The surface covered by this binder lies on a YbjN domain-containing protein from an unclassified Quinella. It runs from several strands, across loops bearing phenylalanine, proline and leucine, to a hydrophobic helix end, with charged residues around the margins. The 80-residue minibinder meets it with its second and third helices and adjoining loops.

Target sequence: MEEVYDRDDNVLAVRAAVENFFDTDDVKHKPFNEHNVARATYSIGAKFGHATVIFHAYSDKLMLHVMIPLNAAKEERAKVGEFLHRANYGLKVGSFDFDYDDGEISYRITLFCGSDEFAPPTYEQIRFSVILGLMMVEKYGDALVKVMFGLVEPVDAVEAAEADD

Starting binder sequence: MTREEAERQGAELAEKFEKAIKAGENMTPAEQEKTAYELLGDYTQLVQQIQMSEDLSLFLPNVQKAYRALKEFLSKFFKN

The two are predicted to dock like this:
Amino acid sequence: MEEVYDRDDNVLAVRAAVENFFDTDDVKHKPFNEHNVARATYSIGAKFGHATVIFHAYSDKLMLHVMIPLNAAKEERAKVGEFLHRANYGLKVGSFDFDYDDGEISYRITLFCGSDEFAPPTYEQIRFSVILGLMMVEKYGDALVKVMFGLVEPVDAVEAAEADD
Amino acid sequence: MTREEAERQGAELAEKFEKAIKAGENMTPAEQEKTAYELLGDYTQLVQQIQMSEDLSLFLPNVQKAYRALKEFLSKFFKN
């Protein structure tokens, strides 16, 4: 009996599922590097126009980060944090991540997959996760920018972003 | 994108944004708003290129210079 889970084989299976998604949808991308990270840039409807999606493959999960192309300045981080925390409340899939030390913002979606207990992610799971993450960044992105530059208070910015529901 | 290319683009944007700050006092509110979105778009396009590179950082000196100039323009002329 093979007693050892082959972590490298699991990671490669998750990477292969992501590569299949790239091939199927003809996605321009940077291929997976030695750290098991691939990158693709998408056009979106927010004023900043584009967002980069980071695909990080693990032996037991796939993590997607849809990156906001702005870091919050130190003096704005408390209000940005409040905005993102309010936006996160009630979300069913994924959430915004915020690094208070450097102001980096992303929308994170994590899929359990690729382990001995879970198959690698399907094409549909990857595609829908990418679309959902991009949609969330589109929904909140313009309001977030206004908070980041001190133009709108977090409560009002969240209300405005969610009014389009 | 290389480190040198990112720094060159950062310097170009910083100069553009600094010129916009000087010109902003003579703009109408509509011109100021249009300019604000243009400059934001220029900066975020550079950031996106940096984010596609695993070896680059937003903390490059000229990228930070561009960010500070963008922030100054928006603070002065971008009204809600």

All structures and outcomes here are computed predictions, not laboratory measurements. Each variant mutates the binder and is compared with the baseline, the best design up to that point.

## Variant 1: Thr44→Ala

In the Thr44→Ala variant, predicted recognition of the target is about equal to that of the baseline. On helix 2, threonine hydrogen-bonds to the backbone of target Phe48 and lies against Phe48, Pro69 and Leu70. Alanine keeps only the nonpolar contacts with Phe48 and Pro69, so the hydrogen bond appears dispensable. The baseline stands.

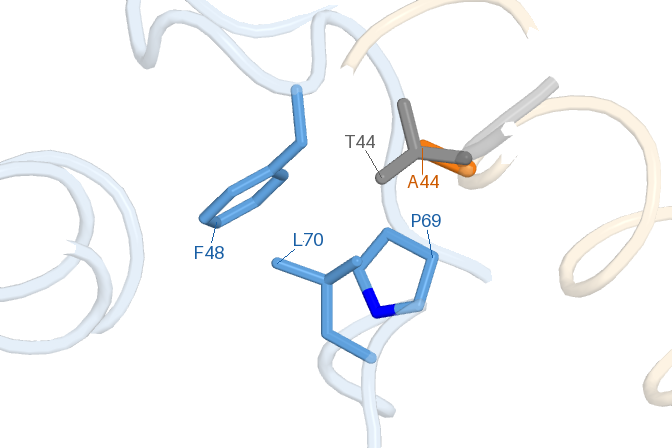
Thr44→Ala, with the old side chain gray, the new one orange, and target Phe48, Pro69 and Leu70 blue. Only one of the repeated predictions is pictured each time, with dashes for its possible hydrogen bonds; the text goes by what most predictions agree on, which may be fewer bonds.

## Variant 2: Gln51→Val

The thing to know about Gln51→Val is that it weakens the predicted interaction. This helix 2 glutamine hydrogen-bonds through its backbone to target Arg39 and through its side chain to the backbone of target Ile68. Valine cannot form the latter bond, a plausible cause, although the variant cannot be placed reliably on the target. Glutamine stays.

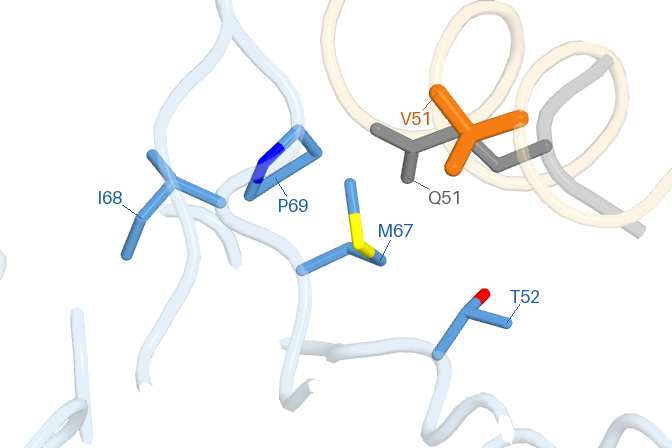
Gln51→Val laid onto the baseline pose, beside target Thr52, Met67, Ile68 and Pro69.

## Variant 3: Met52→Leu

All told, the Met52→Leu variant is expected to bind much as the baseline does. Methionine, on helix 2, rests against target Arg39, Ala40 and Thr52, whereas leucine finds no lasting partner. The binder shifts and trades contacts elsewhere, which may compensate. Methionine is retained.

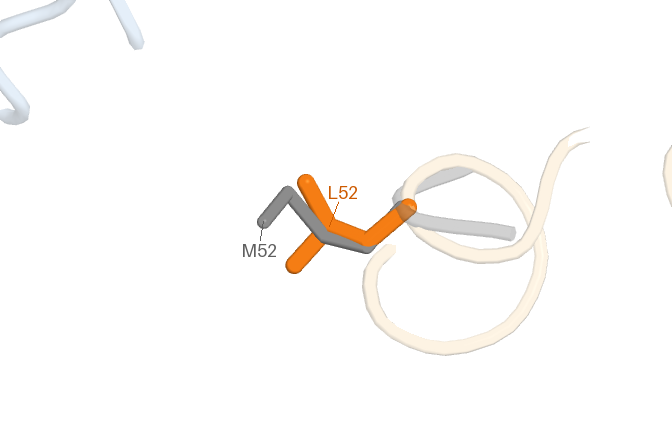
Met52→Leu, with the old binder laid onto the new pose and no target residue near enough to draw.

## Variant 4: Gln48→Thr

For the Gln48→Thr variant, the modelled interface binds far better. Glutamine on helix 2 leans on target Thr41 and His50; threonine only grazes these, along with Thr52 and Pro69. Binder Lys71 also loses its salt bridge to target Glu76. A shorter side chain may fit more easily against the strands, but the contacts do not explain the gain. This becomes the baseline.

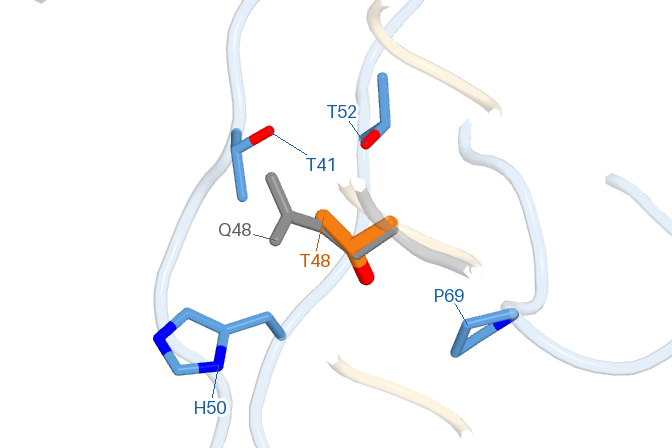
Gln48→Thr beside target Thr41, His50, Thr52 and Pro69.

## Variant 5: Leu74→Phe

With Leu74→Phe, predicted recognition is greatly improved over the baseline. Leucine on helix 3 touches target Phe149, while phenylalanine reaches both Phe149 and Leu151. The larger ring probably covers this hydrophobic patch more fully, and binder Tyr67, Leu70 and Lys71 gain contacts too. The mutation is carried forward.

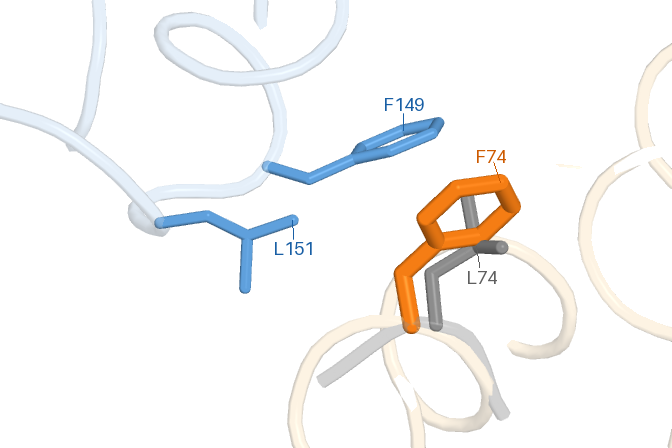
Leu74→Phe beside target Phe149 and Leu151.

## Variant 6: Tyr37→Asp

Tyr37→Asp leaves the computed interaction essentially alone. The helix 2 tyrosine lies against target Lys47. In a different pose, aspartate forms a salt bridge with that lysine but also approaches target Asp142, so attraction and repulsion may cancel. Tyrosine stays.

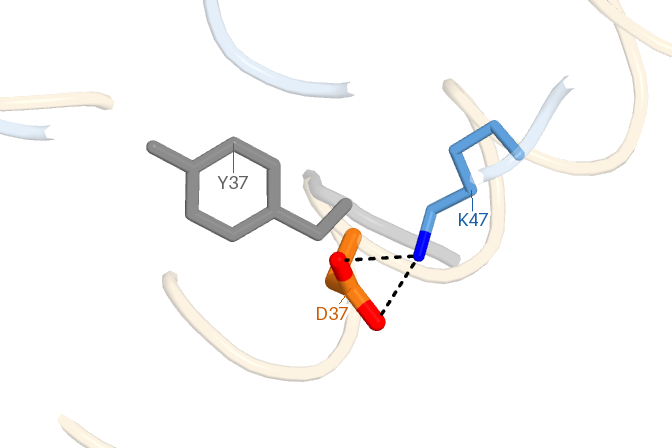
Tyr37→Asp near target Lys47, with the old binder laid onto the new pose.

## Variant 7: Tyr67→Met

Overall, the Tyr67→Met variant is predicted to bind more weakly. From helix 3, tyrosine touches target Leu70, Ala73 and Phe149 and hydrogen-bonds to the backbone of Asn71. Methionine keeps only Leu70 and Phe149, and binder Leu58 and Phe59 lose contacts as well. The ring and its hydroxyl may help seat this region, and tyrosine is kept.

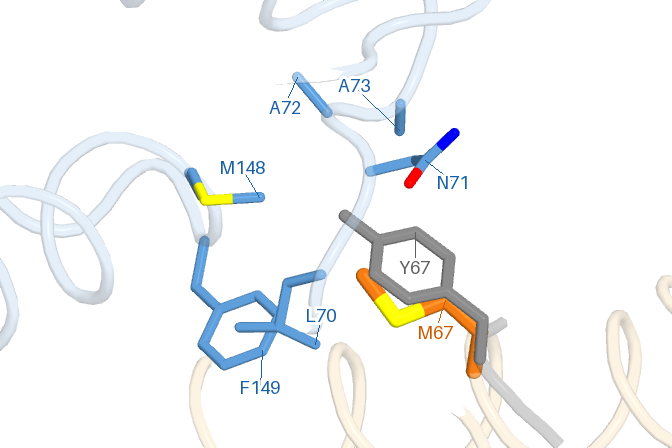
Tyr67→Met among target Leu70, Asn71, Ala73 and Phe149.

## Variant 8: Arg68→Lys

For the Arg68→Lys variant, the interface is expected to bind about as well as before. Arginine on helix 3 forms a salt bridge with target Glu75; lysine keeps the charge but makes no persistent contact. That bridge seems to contribute little. The baseline is unchanged.

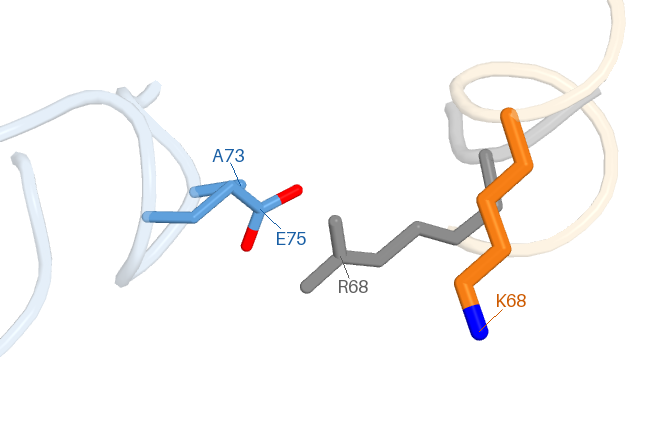
Arg68→Lys near target Ala73 and Glu75.

## Variant 9: Thr44→Trp and Gln51→Leu

With Thr44→Trp and Gln51→Leu together, predicted recognition is far poorer than in the baseline. Tryptophan adds contacts with target Ile68 and Val137 and a hydrogen bond to the His50 backbone. Leucine gains target Pro69 but loses glutamine's bond to the Ile68 backbone. Crowding under helix 2, the missing bond, or both could be responsible. Neither mutation is kept.

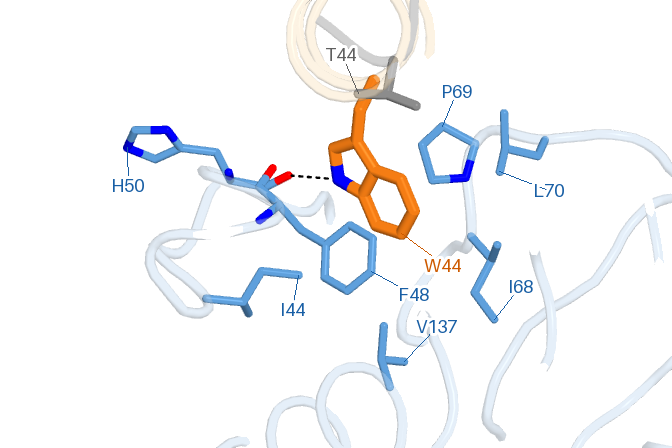
Thr44→Trp among target Phe48, His50, Ile68, Pro69, Leu70 and Val137.

## Variant 10: Phe74→His

The point about Phe74→His is that it greatly weakens the modelled interaction. Histidine still touches target Leu151 but loses Phe149, and binder Gln51, Met52 and Leu58 each shed a contact. A smaller, polar ring appears ill suited to this hydrophobic patch. Phenylalanine remains.

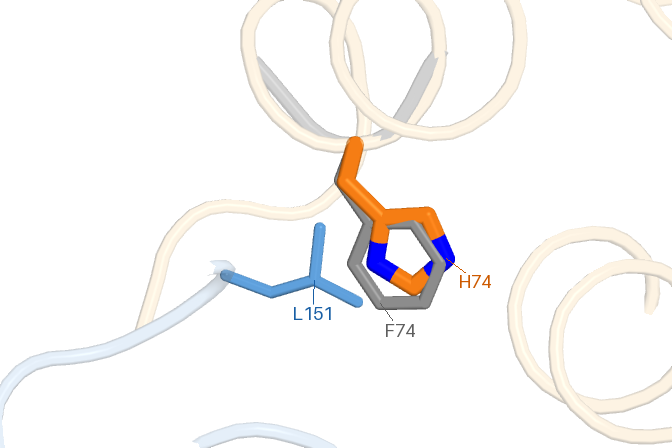
Phe74→His near target Leu151, with the old binder laid onto the new pose.

## Variant 11: Tyr43→Leu

All told, the Tyr43→Leu variant is predicted to bind about the same. Both side chains reach from helix 2 to target Leu70, although binder Leu40 loses its contact there. An aromatic ring seems unnecessary at this position. The baseline stands.

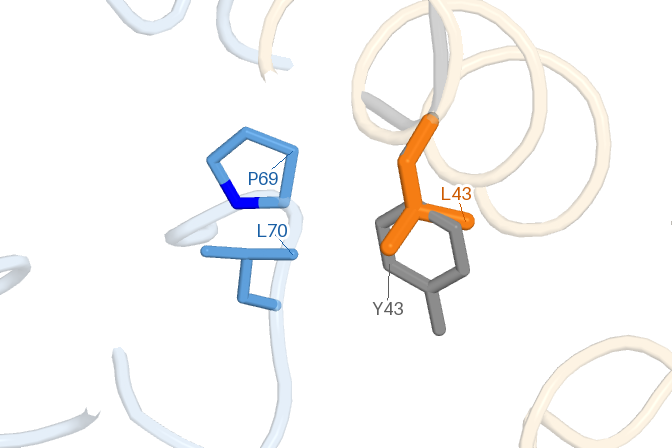
Tyr43→Leu beside target Pro69 and Leu70.

## Variant 12: Thr44→Ile

For the Thr44→Ile variant, the computed interface binds far worse. Isoleucine keeps the contacts with target Phe48, Pro69 and Leu70 but loses the hydrogen bond to the Phe48 backbone. Alanine gives up that bond without evident cost in the starting design, so added bulk is the likelier cause. The mutation is dropped.

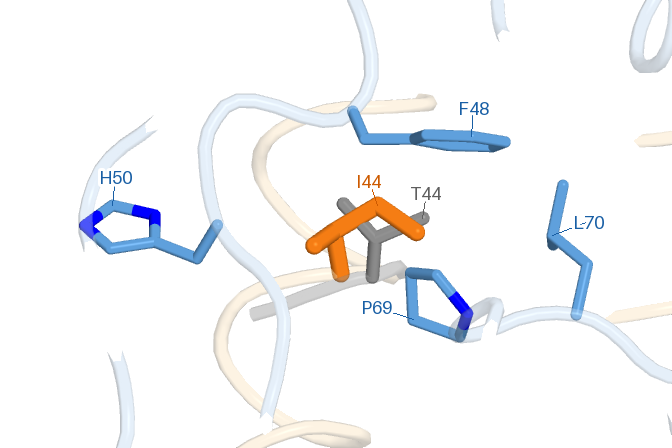
Thr44→Ile beside target Phe48, His50, Pro69 and Leu70.

## Variant 13: Phe59→Gln

In the Phe59→Gln variant, predicted recognition is improved over the baseline. Phenylalanine, in the loop between helices 2 and 3, sits against target Asp102, which glutamine only brushes. A polar amide may be a better neighbour for a carboxylate, though no new bond accounts for the gain. Gln59 joins the baseline.

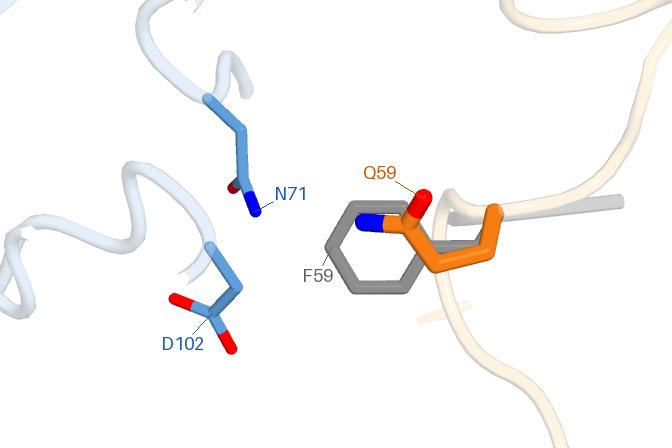
Phe59→Gln near target Asn71 and Asp102.

## Variant 14: Thr44→Ala and Val47→Ala

Together, Thr44→Ala and Val47→Ala strengthen the predicted interaction. Ala44 keeps target Phe48 and Pro69 but gives up Leu70 and the hydrogen bond, while Ala47 meets target Pro69 as valine does. Binder Thr48 gains contact with target His50, and binder Leu58 with target Leu70. Smaller side chains may let helix 2 settle more comfortably, but neither mutation is tested alone on this baseline. Both are carried forward.

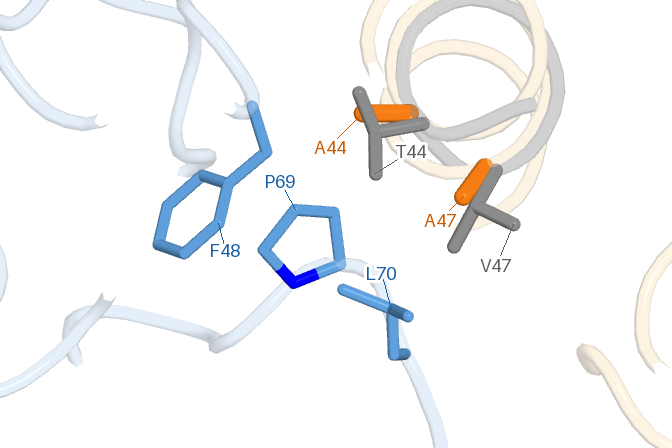
Thr44→Ala and Val47→Ala beside target Phe48, Pro69 and Leu70.

## Variant 15: Ser53→Asp

On balance, the Ser53→Asp variant is expected to bind much like the baseline. This loop serine skims target Arg39, and aspartate skims both Lys30 and Arg39 without forming a salt bridge. Binder Tyr67 and Ser75 gain hydrogen bonds to the target backbone, to no clear benefit. Serine stays.

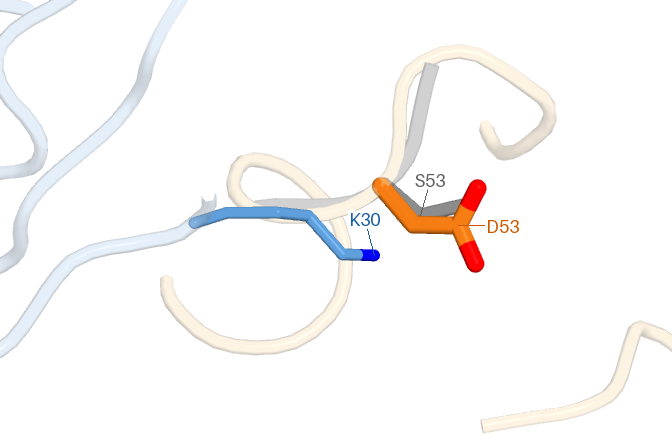
Ser53→Asp near target Lys30.

## Variant 16: Thr48→Val and Tyr67→Phe

With Thr48→Val and Tyr67→Phe, the modelled interface binds far worse. The pose changes, and binder residue 48 leaves target His50, Ala51 and Thr52 for Phe48 and Pro69. Binder Tyr67 touches target Leu70, Met148 and Phe149 and, in this baseline, hydrogen-bonds to Glu76; phenylalanine keeps only Phe149. Each mutation removes a hydroxyl, and either or both could matter. Neither is kept.

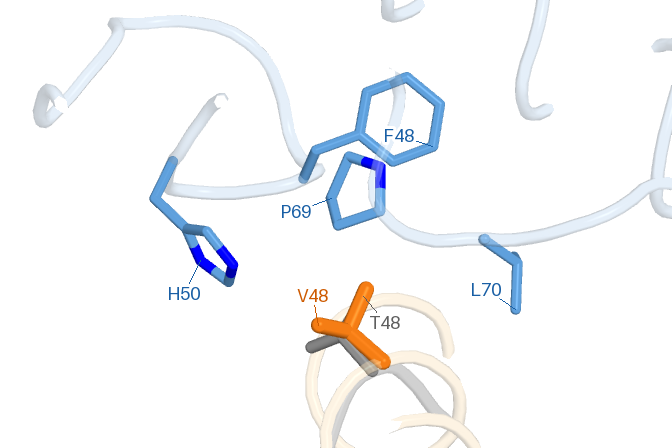
Thr48→Val near target Phe48, His50, Pro69 and Leu70, with the old binder laid onto the new pose.

## Variant 17: Leu40→Arg and Glu54→Phe

In the variant pairing Leu40→Arg with Glu54→Phe, predicted recognition is far poorer. Leucine on helix 2 covers target Lys47, Phe48 and Leu70; arginine instead bonds to the Lys47 backbone, pairs with Asp142 and touches Val145. In the binder loop, phenylalanine trades glutamate's hydrogen bond to target Asn33 for contacts with Lys30, Asn33, Val37 and Arg39. Lost hydrophobic cover or a ring in largely polar surroundings could be the cause, but the two cannot be separated. The baseline stands.

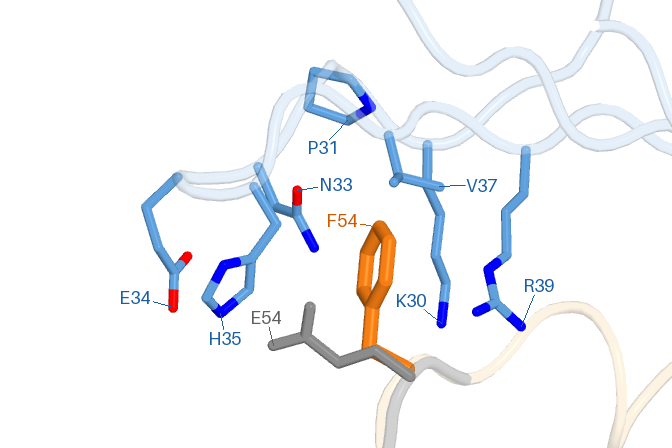
Glu54→Phe among target Lys30, Asn33, Glu34, Val37 and Arg39.

## What the target asks of a binder

The best design overall is variant 14, which carries Thr44→Ala, Val47→Ala, Gln48→Thr, Phe59→Gln and Leu74→Phe. It is predicted to bind far better than the start, with a confidently modelled interface.

Final binder sequence: MTREEAERQGAELAEKFEKAIKAGENMTPAEQEKTAYELLGDYAQLATQIQMSEDLSLQLPNVQKAYRALKEFFSKFFKN

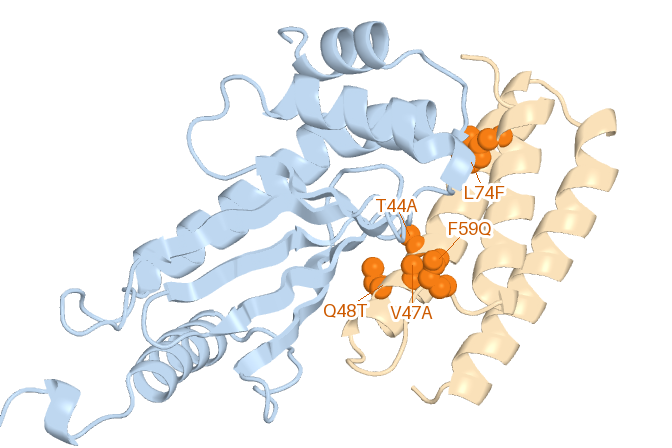
The final complex, with the target pale blue, the binder pale orange and side chains that differ from the start as orange spheres.

The predictions favor a binder that covers two hydrophobic patches. Around target Phe48, Pro69 and Leu70 and the neighbouring strands, helix 2 does best with small side chains: alanine at 44 and 47, taken together, and threonine at 48. These are flanked by nonpolar Leu40 and by Gln51, whose amide reaches the target backbone. Around target Phe149 and Leu151, helix 3 does best with a hydrophobic ring at 74, supported by a tyrosine at 67 that both packs and hydrogen-bonds. At binder position 59, near target Asp102, glutamine is preferred to phenylalanine.

Binder positions 37, 43, 52, 53 and 68 tolerate the one substitution tried at each, and extra contacts or salt bridges alone do not ensure stronger predicted binding. The predictions argue against bulk at 44, valine at 51, methionine at 67 and histidine at 74. They also disfavor two paired changes: removing the hydroxyls at both 48 and 67, and placing arginine at 40 with phenylalanine at 54.